# A minibinder against UPF0260 protein CMM18_00895

Target, the bacterial UPF0260 protein CMM18_00895: MKKKFWEKKKLHQLSKGEWEALCDGCGKCCLIKLEDEDTGKIEYTNIACKLLSKNNCRCLKYNERHNLVKDCIKLDYKNIDKIKWMPRTCAYKLILEGKKLPEWHHLVSGDYKRMHKTGNSVKGKVIRENNSIDFENHIINWI

Starting design, a 72-residue minibinder: NHRFSDDEQEVRLERDGDLLVIKRLPRDPDDPDAPRFLVFLQRRGSQVVTRTSVPLSEDRALAKARRLGFDV

The predicted pose of the binder on its target:
Amino acid sequence: MKKKFWEKKKLHQLSKGEWEALCDGCGKCCLIKLEDEDTGKIEYTNIACKLLSKNNCRCLKYNERHNLVKDCIKLDYKNIDKIKWMPRTCAYKLILEGKKLPEWHHLVSGDYKRMHKTGNSVKGKVIRENNSIDFENHIINWI
Amino acid sequence: NHRFSDDEQEVRLERDGDLLVIKRLPRDPDDPDAPRFLVFLQRRGSQVVTRTSVPLSEDRALAKARRLGFDV
């Protein structure tokens, strides 16, 4: 893995290892989304996908996620610009837009805990998905 | 065949892991006959819940649920 590869490479030039290393693990894209049927407008909720660990914001069954959550998004360089709802702090979106990674990002800080400590993940801010939740009561504005 | 009683605010239906919710909105005092039902659908294993863009009449909301395969 080349040093500071995210400053020198476009998304399509990343190796598989570089691609996986770029993800901050914030958990924001794993939140349940409310979509307007006609306009397609998306609002986020604080309801976390059943596969997301609330303790560390990691997918509990990452290798099986597409079998268990059928519309779980597999991001690649071809589709990232088509996803209008991607969180503004997503590392892939930042690199696509030519922006620097934030100081709390693990590739910058060397510390996987700083993102959580500075409030830049979903850790401690979510409830787990269940069938009794009233979706509209859980719409958030902090994404 | 379901009908909302006066004190029901929502109906939650499950079918094969899919969840459908019909939610009754407060009556508009300026137009008491205005449609007032929203339909939410979450397919099994989906991270996306769709919602009707505008309220439907009770009959149209129930018909929509039946077209989506729910027993109402």

In the starting complex, the binder's fourth strand paired through the backbone with target K33, E35 and E37. The loop before it lay against target V69 to D71, while binder strands 1 to 3 faced the largely acidic target stretch from E129 to E136. All structures and binding changes here were computed, and none was measured experimentally.

Mutations are always in the binder. Each design was built on and compared with the template, the best design up to that point.

## The paired strand and its flanking loops

Q47E with V48Q gave a large predicted loss. Q47 had packed on target I32 and V69 and hydrogen-bonded to K33 and D71, while V48 lay on target E35. The binder shifted, leaving E47 bonded to target N79 and Q48 to the K74 backbone. A negative charge near target D71 may have been unwelcome, but the mutations were not separated.

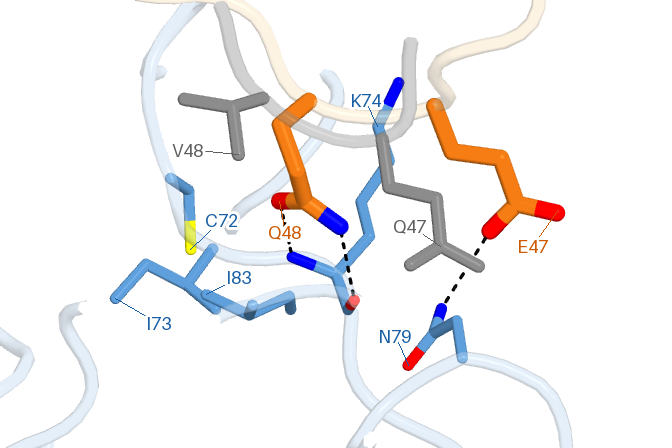
Q47E and V48Q near target K74 and N79, with the old binder laid onto the new pose, old side chains gray, new ones orange and target residues blue. Each close-up shows one of several predicted models, with close polar atoms joined by dashes; the text follows the consensus of the predictions, so the two can differ.

V11L with S53R left predicted binding unchanged. Position 11, in strand 1, made no steady target contact either way. In the loop after strand 4, arginine traded serine's hydrogen bonds to target D36 and D38 for salt bridges to D36 and E43, apparently an even exchange.

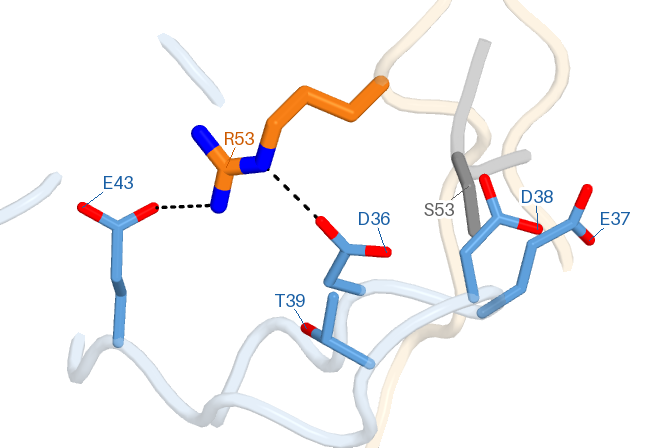
S53R beside target D36, D38 and E43.

V49L alone was predicted to bind far more weakly. Leucine kept valine's backbone bonds to target K33 and E35 and its packing on F135, but the pose moved and binder R12 lost its bonds to the target N131 and S132 backbone. The longer side chain probably fitted poorly between the partners.

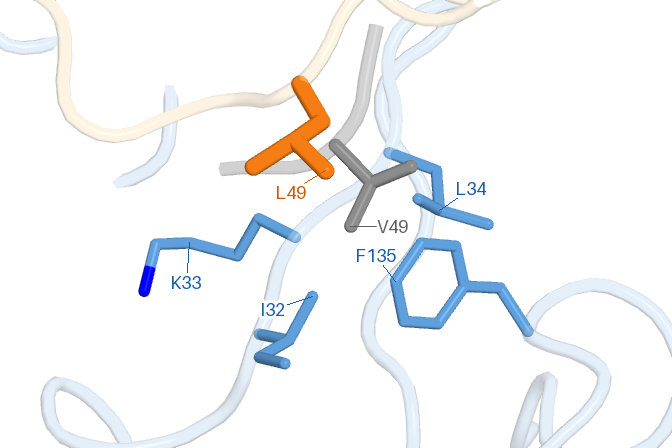
V49L with target I32, K33, L34 and F135.

## The acidic stretch and the D71 loop

E14Y with F40S was predicted to be neutral. Tyrosine in strand 1 replaced glutamate's hydrogen bond to target N131 with one to that residue's backbone. Serine in strand 3 gave up phenylalanine's packing on target E136, so either that contact was dispensable or the tyrosine compensated.

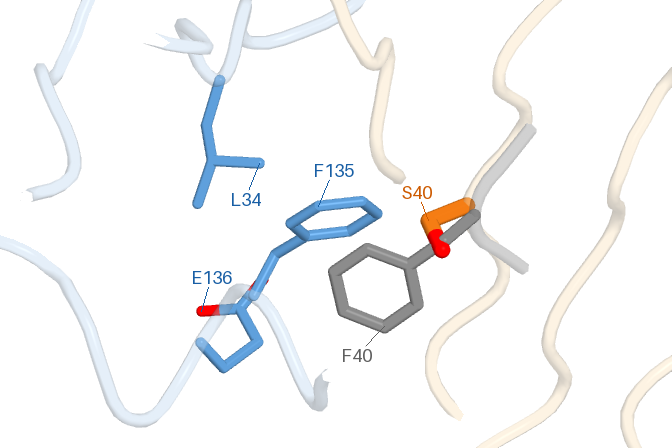
F40S opposite target L34, F135 and E136.

S46A improved predicted binding and became the template. The loop serine had hydrogen-bonded to target D71, whereas alanine only grazed it. The backbone bond from binder G45 to target K70 disappeared, and the V48 backbone bonded to D71 instead. Removing the hydroxyl may have let the loop settle more favorably.

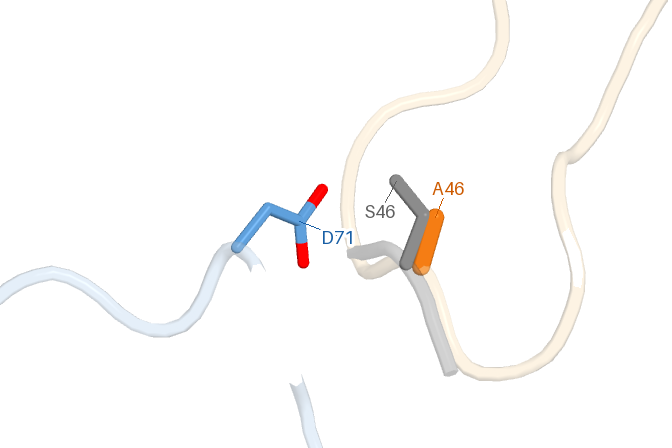
S46A next to target D71.

E10M with V48I brought a further predicted gain, and both were carried into the template. E10 in strand 1 had placed a negative charge beside target D134, where uncharged methionine now packed. Isoleucine kept valine's contacts with target E35 and D71. Relief of repulsion is a plausible cause, though neither mutation was tried alone.

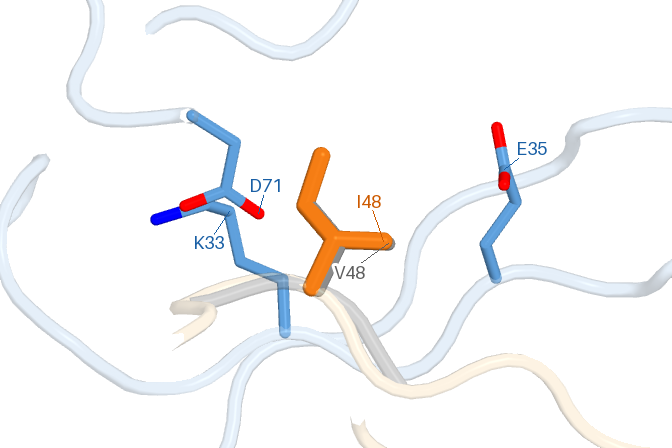
V48I with target K33, E35 and D71.

K23S made no appreciable difference to predicted binding. The strand 2 lysine had formed salt bridges with target D134 and E136, while serine only hydrogen-bonded to D134. New packing by binder M10 and V21 on target S132, I133 and F135 may have covered the loss.

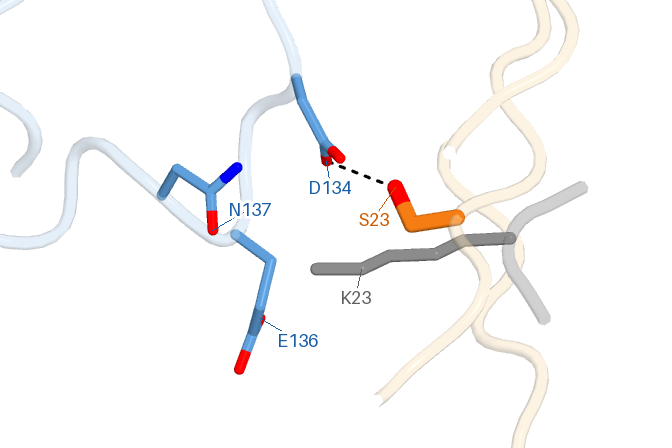
K23S facing target D134, E136 and N137.

## Along strand 4 and at both ends

Q47G with S53A was predicted to weaken binding. Glycine kept the backbone bonds to target K33 and D71 but lost glutamine's packing on target C49 and V69. Alanine still touched target D38, without serine's hydrogen bonds to D36 and D38. Either loss could have been responsible.

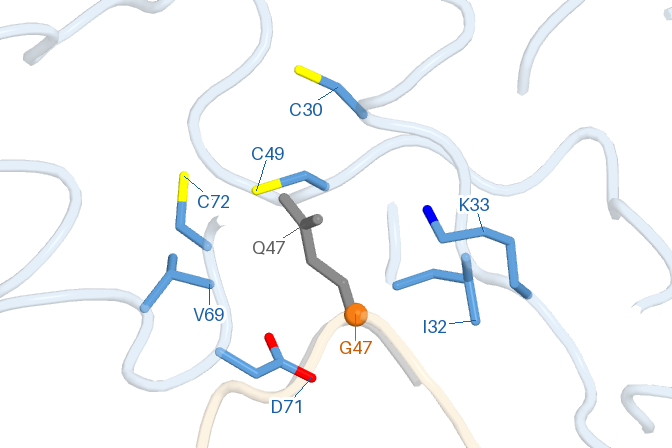
Q47G among target K33, C49, V69 and D71.

Predicted binding was unchanged by K23E with S53H. Glutamate gave up the lysine's salt bridges and sat near the like charge of target D134, but bonded to the F135 and E136 backbone. Histidine, like serine, hydrogen-bonded to target D36 and packed on D38. A positive charge at binder position 23 thus seemed unnecessary.

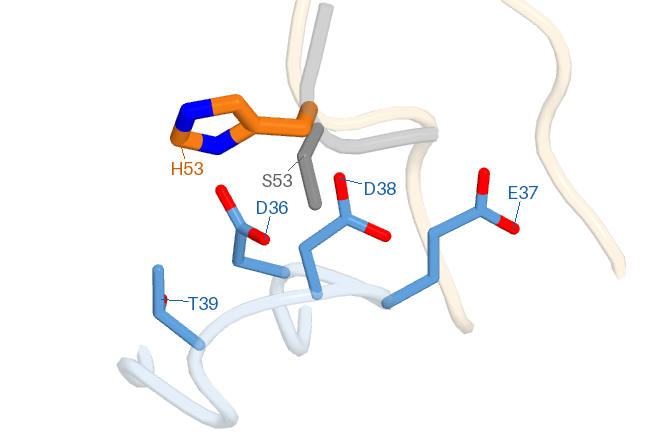
S53H beside target D36 and D38.

Q47L was also predicted to be neutral. Leucine preserved the backbone bonds to target K33 and D71 and the packing on C49 and V69, and also reached I32. This largely nonpolar patch apparently had no need of the glutamine amide.

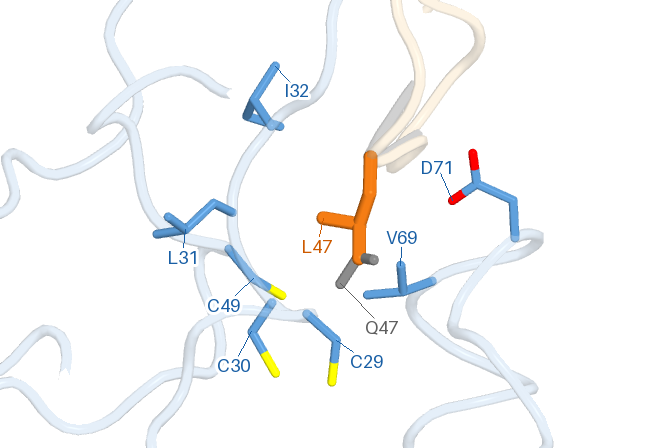
Q47L with target I32, C49, V69 and D71.

V49Y with S53H was predicted to be strongly deleterious. Tyrosine kept the strand pairing and the contact with target F135 but packed on I32 in place of L34, and binder R12 lost its hold on target S132 and I133. Histidine again contacted target D36 and D38, as in the earlier neutral design, so the bulky ring at 49 was the likelier cause.

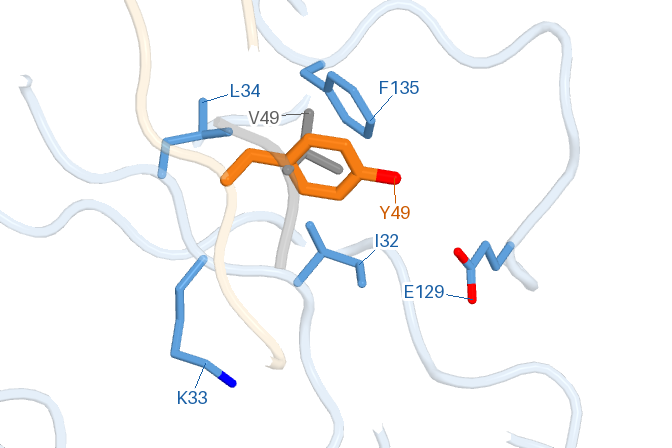
V49Y near target I32, L34 and F135.

Q47P reduced predicted binding. Proline kept a backbone bond to target K33 but lost the packing on C49 and V69. It has no backbone NH to donate, and the bonds to target D71 from both positions 47 and 48 disappeared. New contacts from binder R44 to target K70 evidently did not compensate.

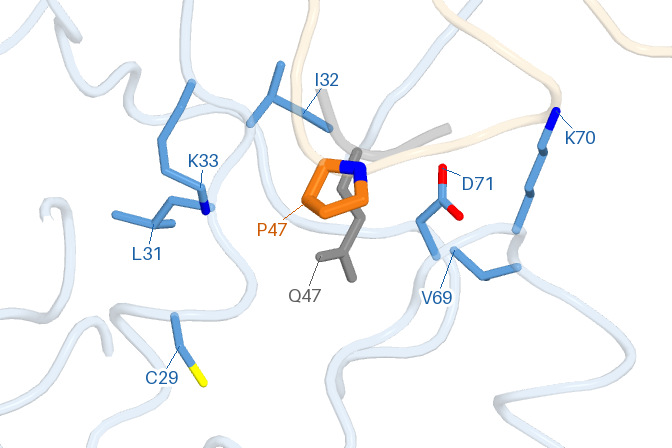
Q47P with target K33, V69, K70 and D71.

## Around target F135 and E35

F40H with G45L produced a large predicted loss. In this template F40 packed on target L34, F135 and E136, whereas the more polar histidine contacted only E136. Leucine, like the loop glycine, merely brushed target K50, L68 and V69. Lost nonpolar packing may have contributed, but F40S had been tolerated in an earlier pair, so the loop may instead have needed glycine's flexibility.

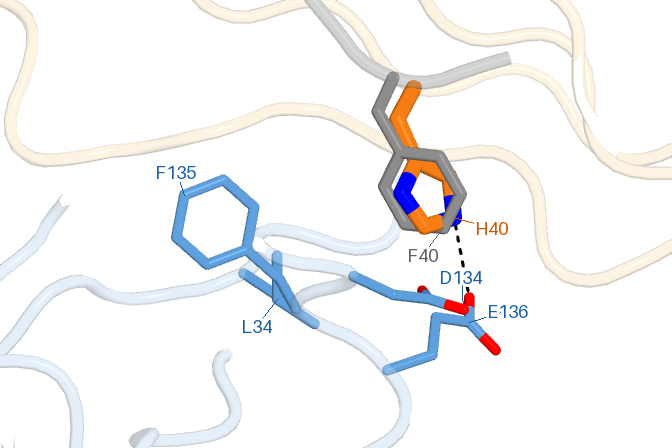
F40H opposite target L34, F135 and E136.

K23R with I48M had no clear effect on predicted binding. Arginine kept the salt bridge to target D134 and exchanged the one to E136 for a hydrogen bond to N137. Methionine extended the packing from target E35 to K33 and I42, suggesting room for a longer side chain.

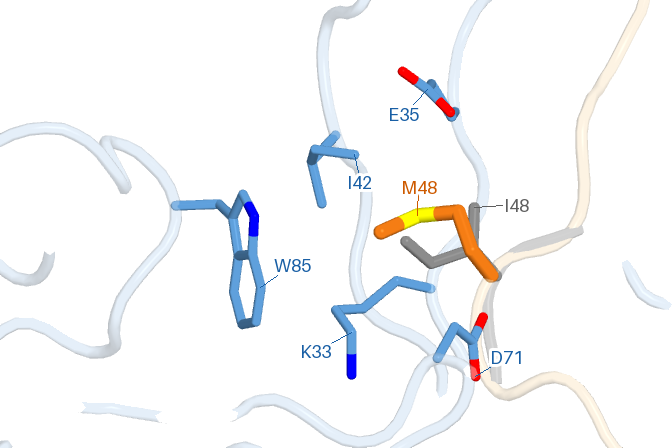
I48M against target K33, E35 and I42.

The design with I48A and T52Y was predicted to bind more weakly. Alanine still contacted target E35 and D71, and tyrosine packed on target E37 as the loop threonine had. Nearby, binder S53 rearranged against target D38, and F40 left target L34. The contacts did not single out either mutation.

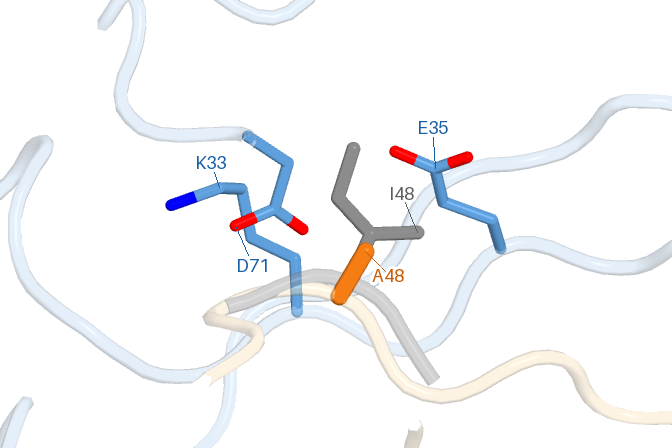
I48A with target K33, E35 and D71.

R12A with A46I was predicted to be deleterious. The strand 1 arginine had hydrogen-bonded to the backbone of target N131, S132 and I133, which alanine's methyl group cannot do. Isoleucine packed on target K70 and D71, and the bond from binder G45 to K70 returned. The lost arginine bonds or the bulkier loop could explain the result.

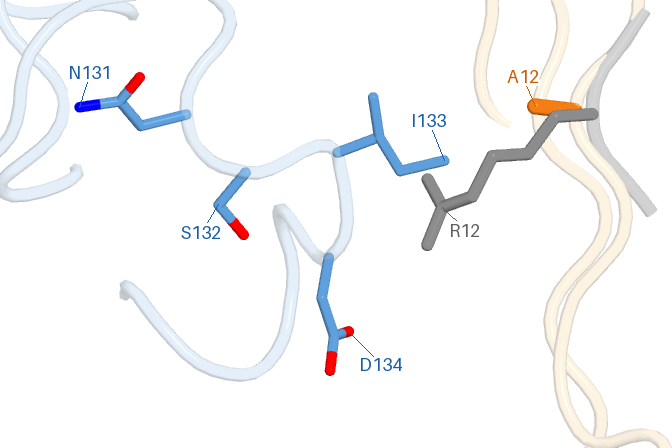
R12A facing target N131, S132 and I133.

I48Y with V49Y weakened predicted binding. Y48 spread from target E35 onto K33, I42, K84 and W85 but lost the backbone bond to D71. Y49 again swapped target L34 for I32, and binder R12 again let go of target S132 and I133. The loss was smaller than with V49Y and S53H, perhaps because Y48 added packing.

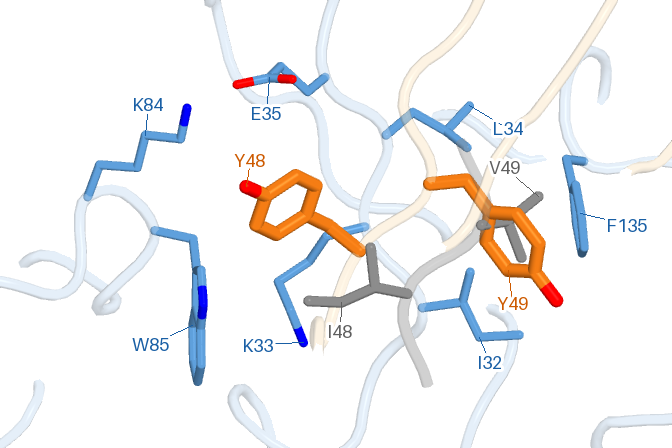
V49Y and I48Y with target I32, L34, E35, W85 and F135.

## What the target wants from a binder

The best design carried E10M, S46A and V48I. It had a confidently modelled interface and was predicted to bind far more tightly than the starting design.

Final sequence: NHRFSDDEQMVRLERDGDLLVIKRLPRDPDDPDAPRFLVFLQRRGAQIVTRTSVPLSEDRALAKARRLGFDV

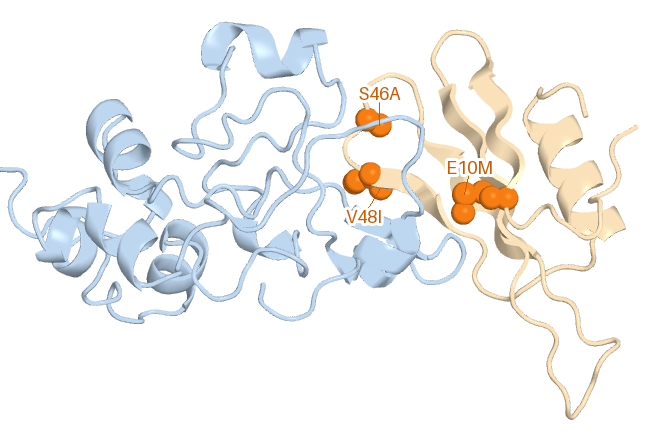
The whole final complex, with the target pale blue, the binder pale orange and side chains that differ from the start as orange spheres.

The predictions favored a binder strand paired with target K33, E35 and E37, with a compact valine at 49 against target L34 and F135. Every design with leucine or tyrosine there fared worse. Binder position 47 suited glutamine or leucine, which could pack on target C49 and V69 while the backbone bonded to D71. Proline was disfavored, as were the pairs containing glycine or glutamate at 47. Alanine was preferred to serine at binder position 46, and isoleucine or methionine suited 48.

Along the acidic stretch, the predictions favored uncharged methionine at binder position 10 (tested together with I48) and arginine at 12 to bond with the target backbone. Binder G45 and F40 were safest kept, although the evidence for them and for R12 came from paired mutations. Binder position 53 accepted serine, histidine or arginine, all hydrogen-bond donors for target D36, while 23 tolerated either charge or none. Extra positive charge at 53 brought no predicted gain, despite the acidic surface.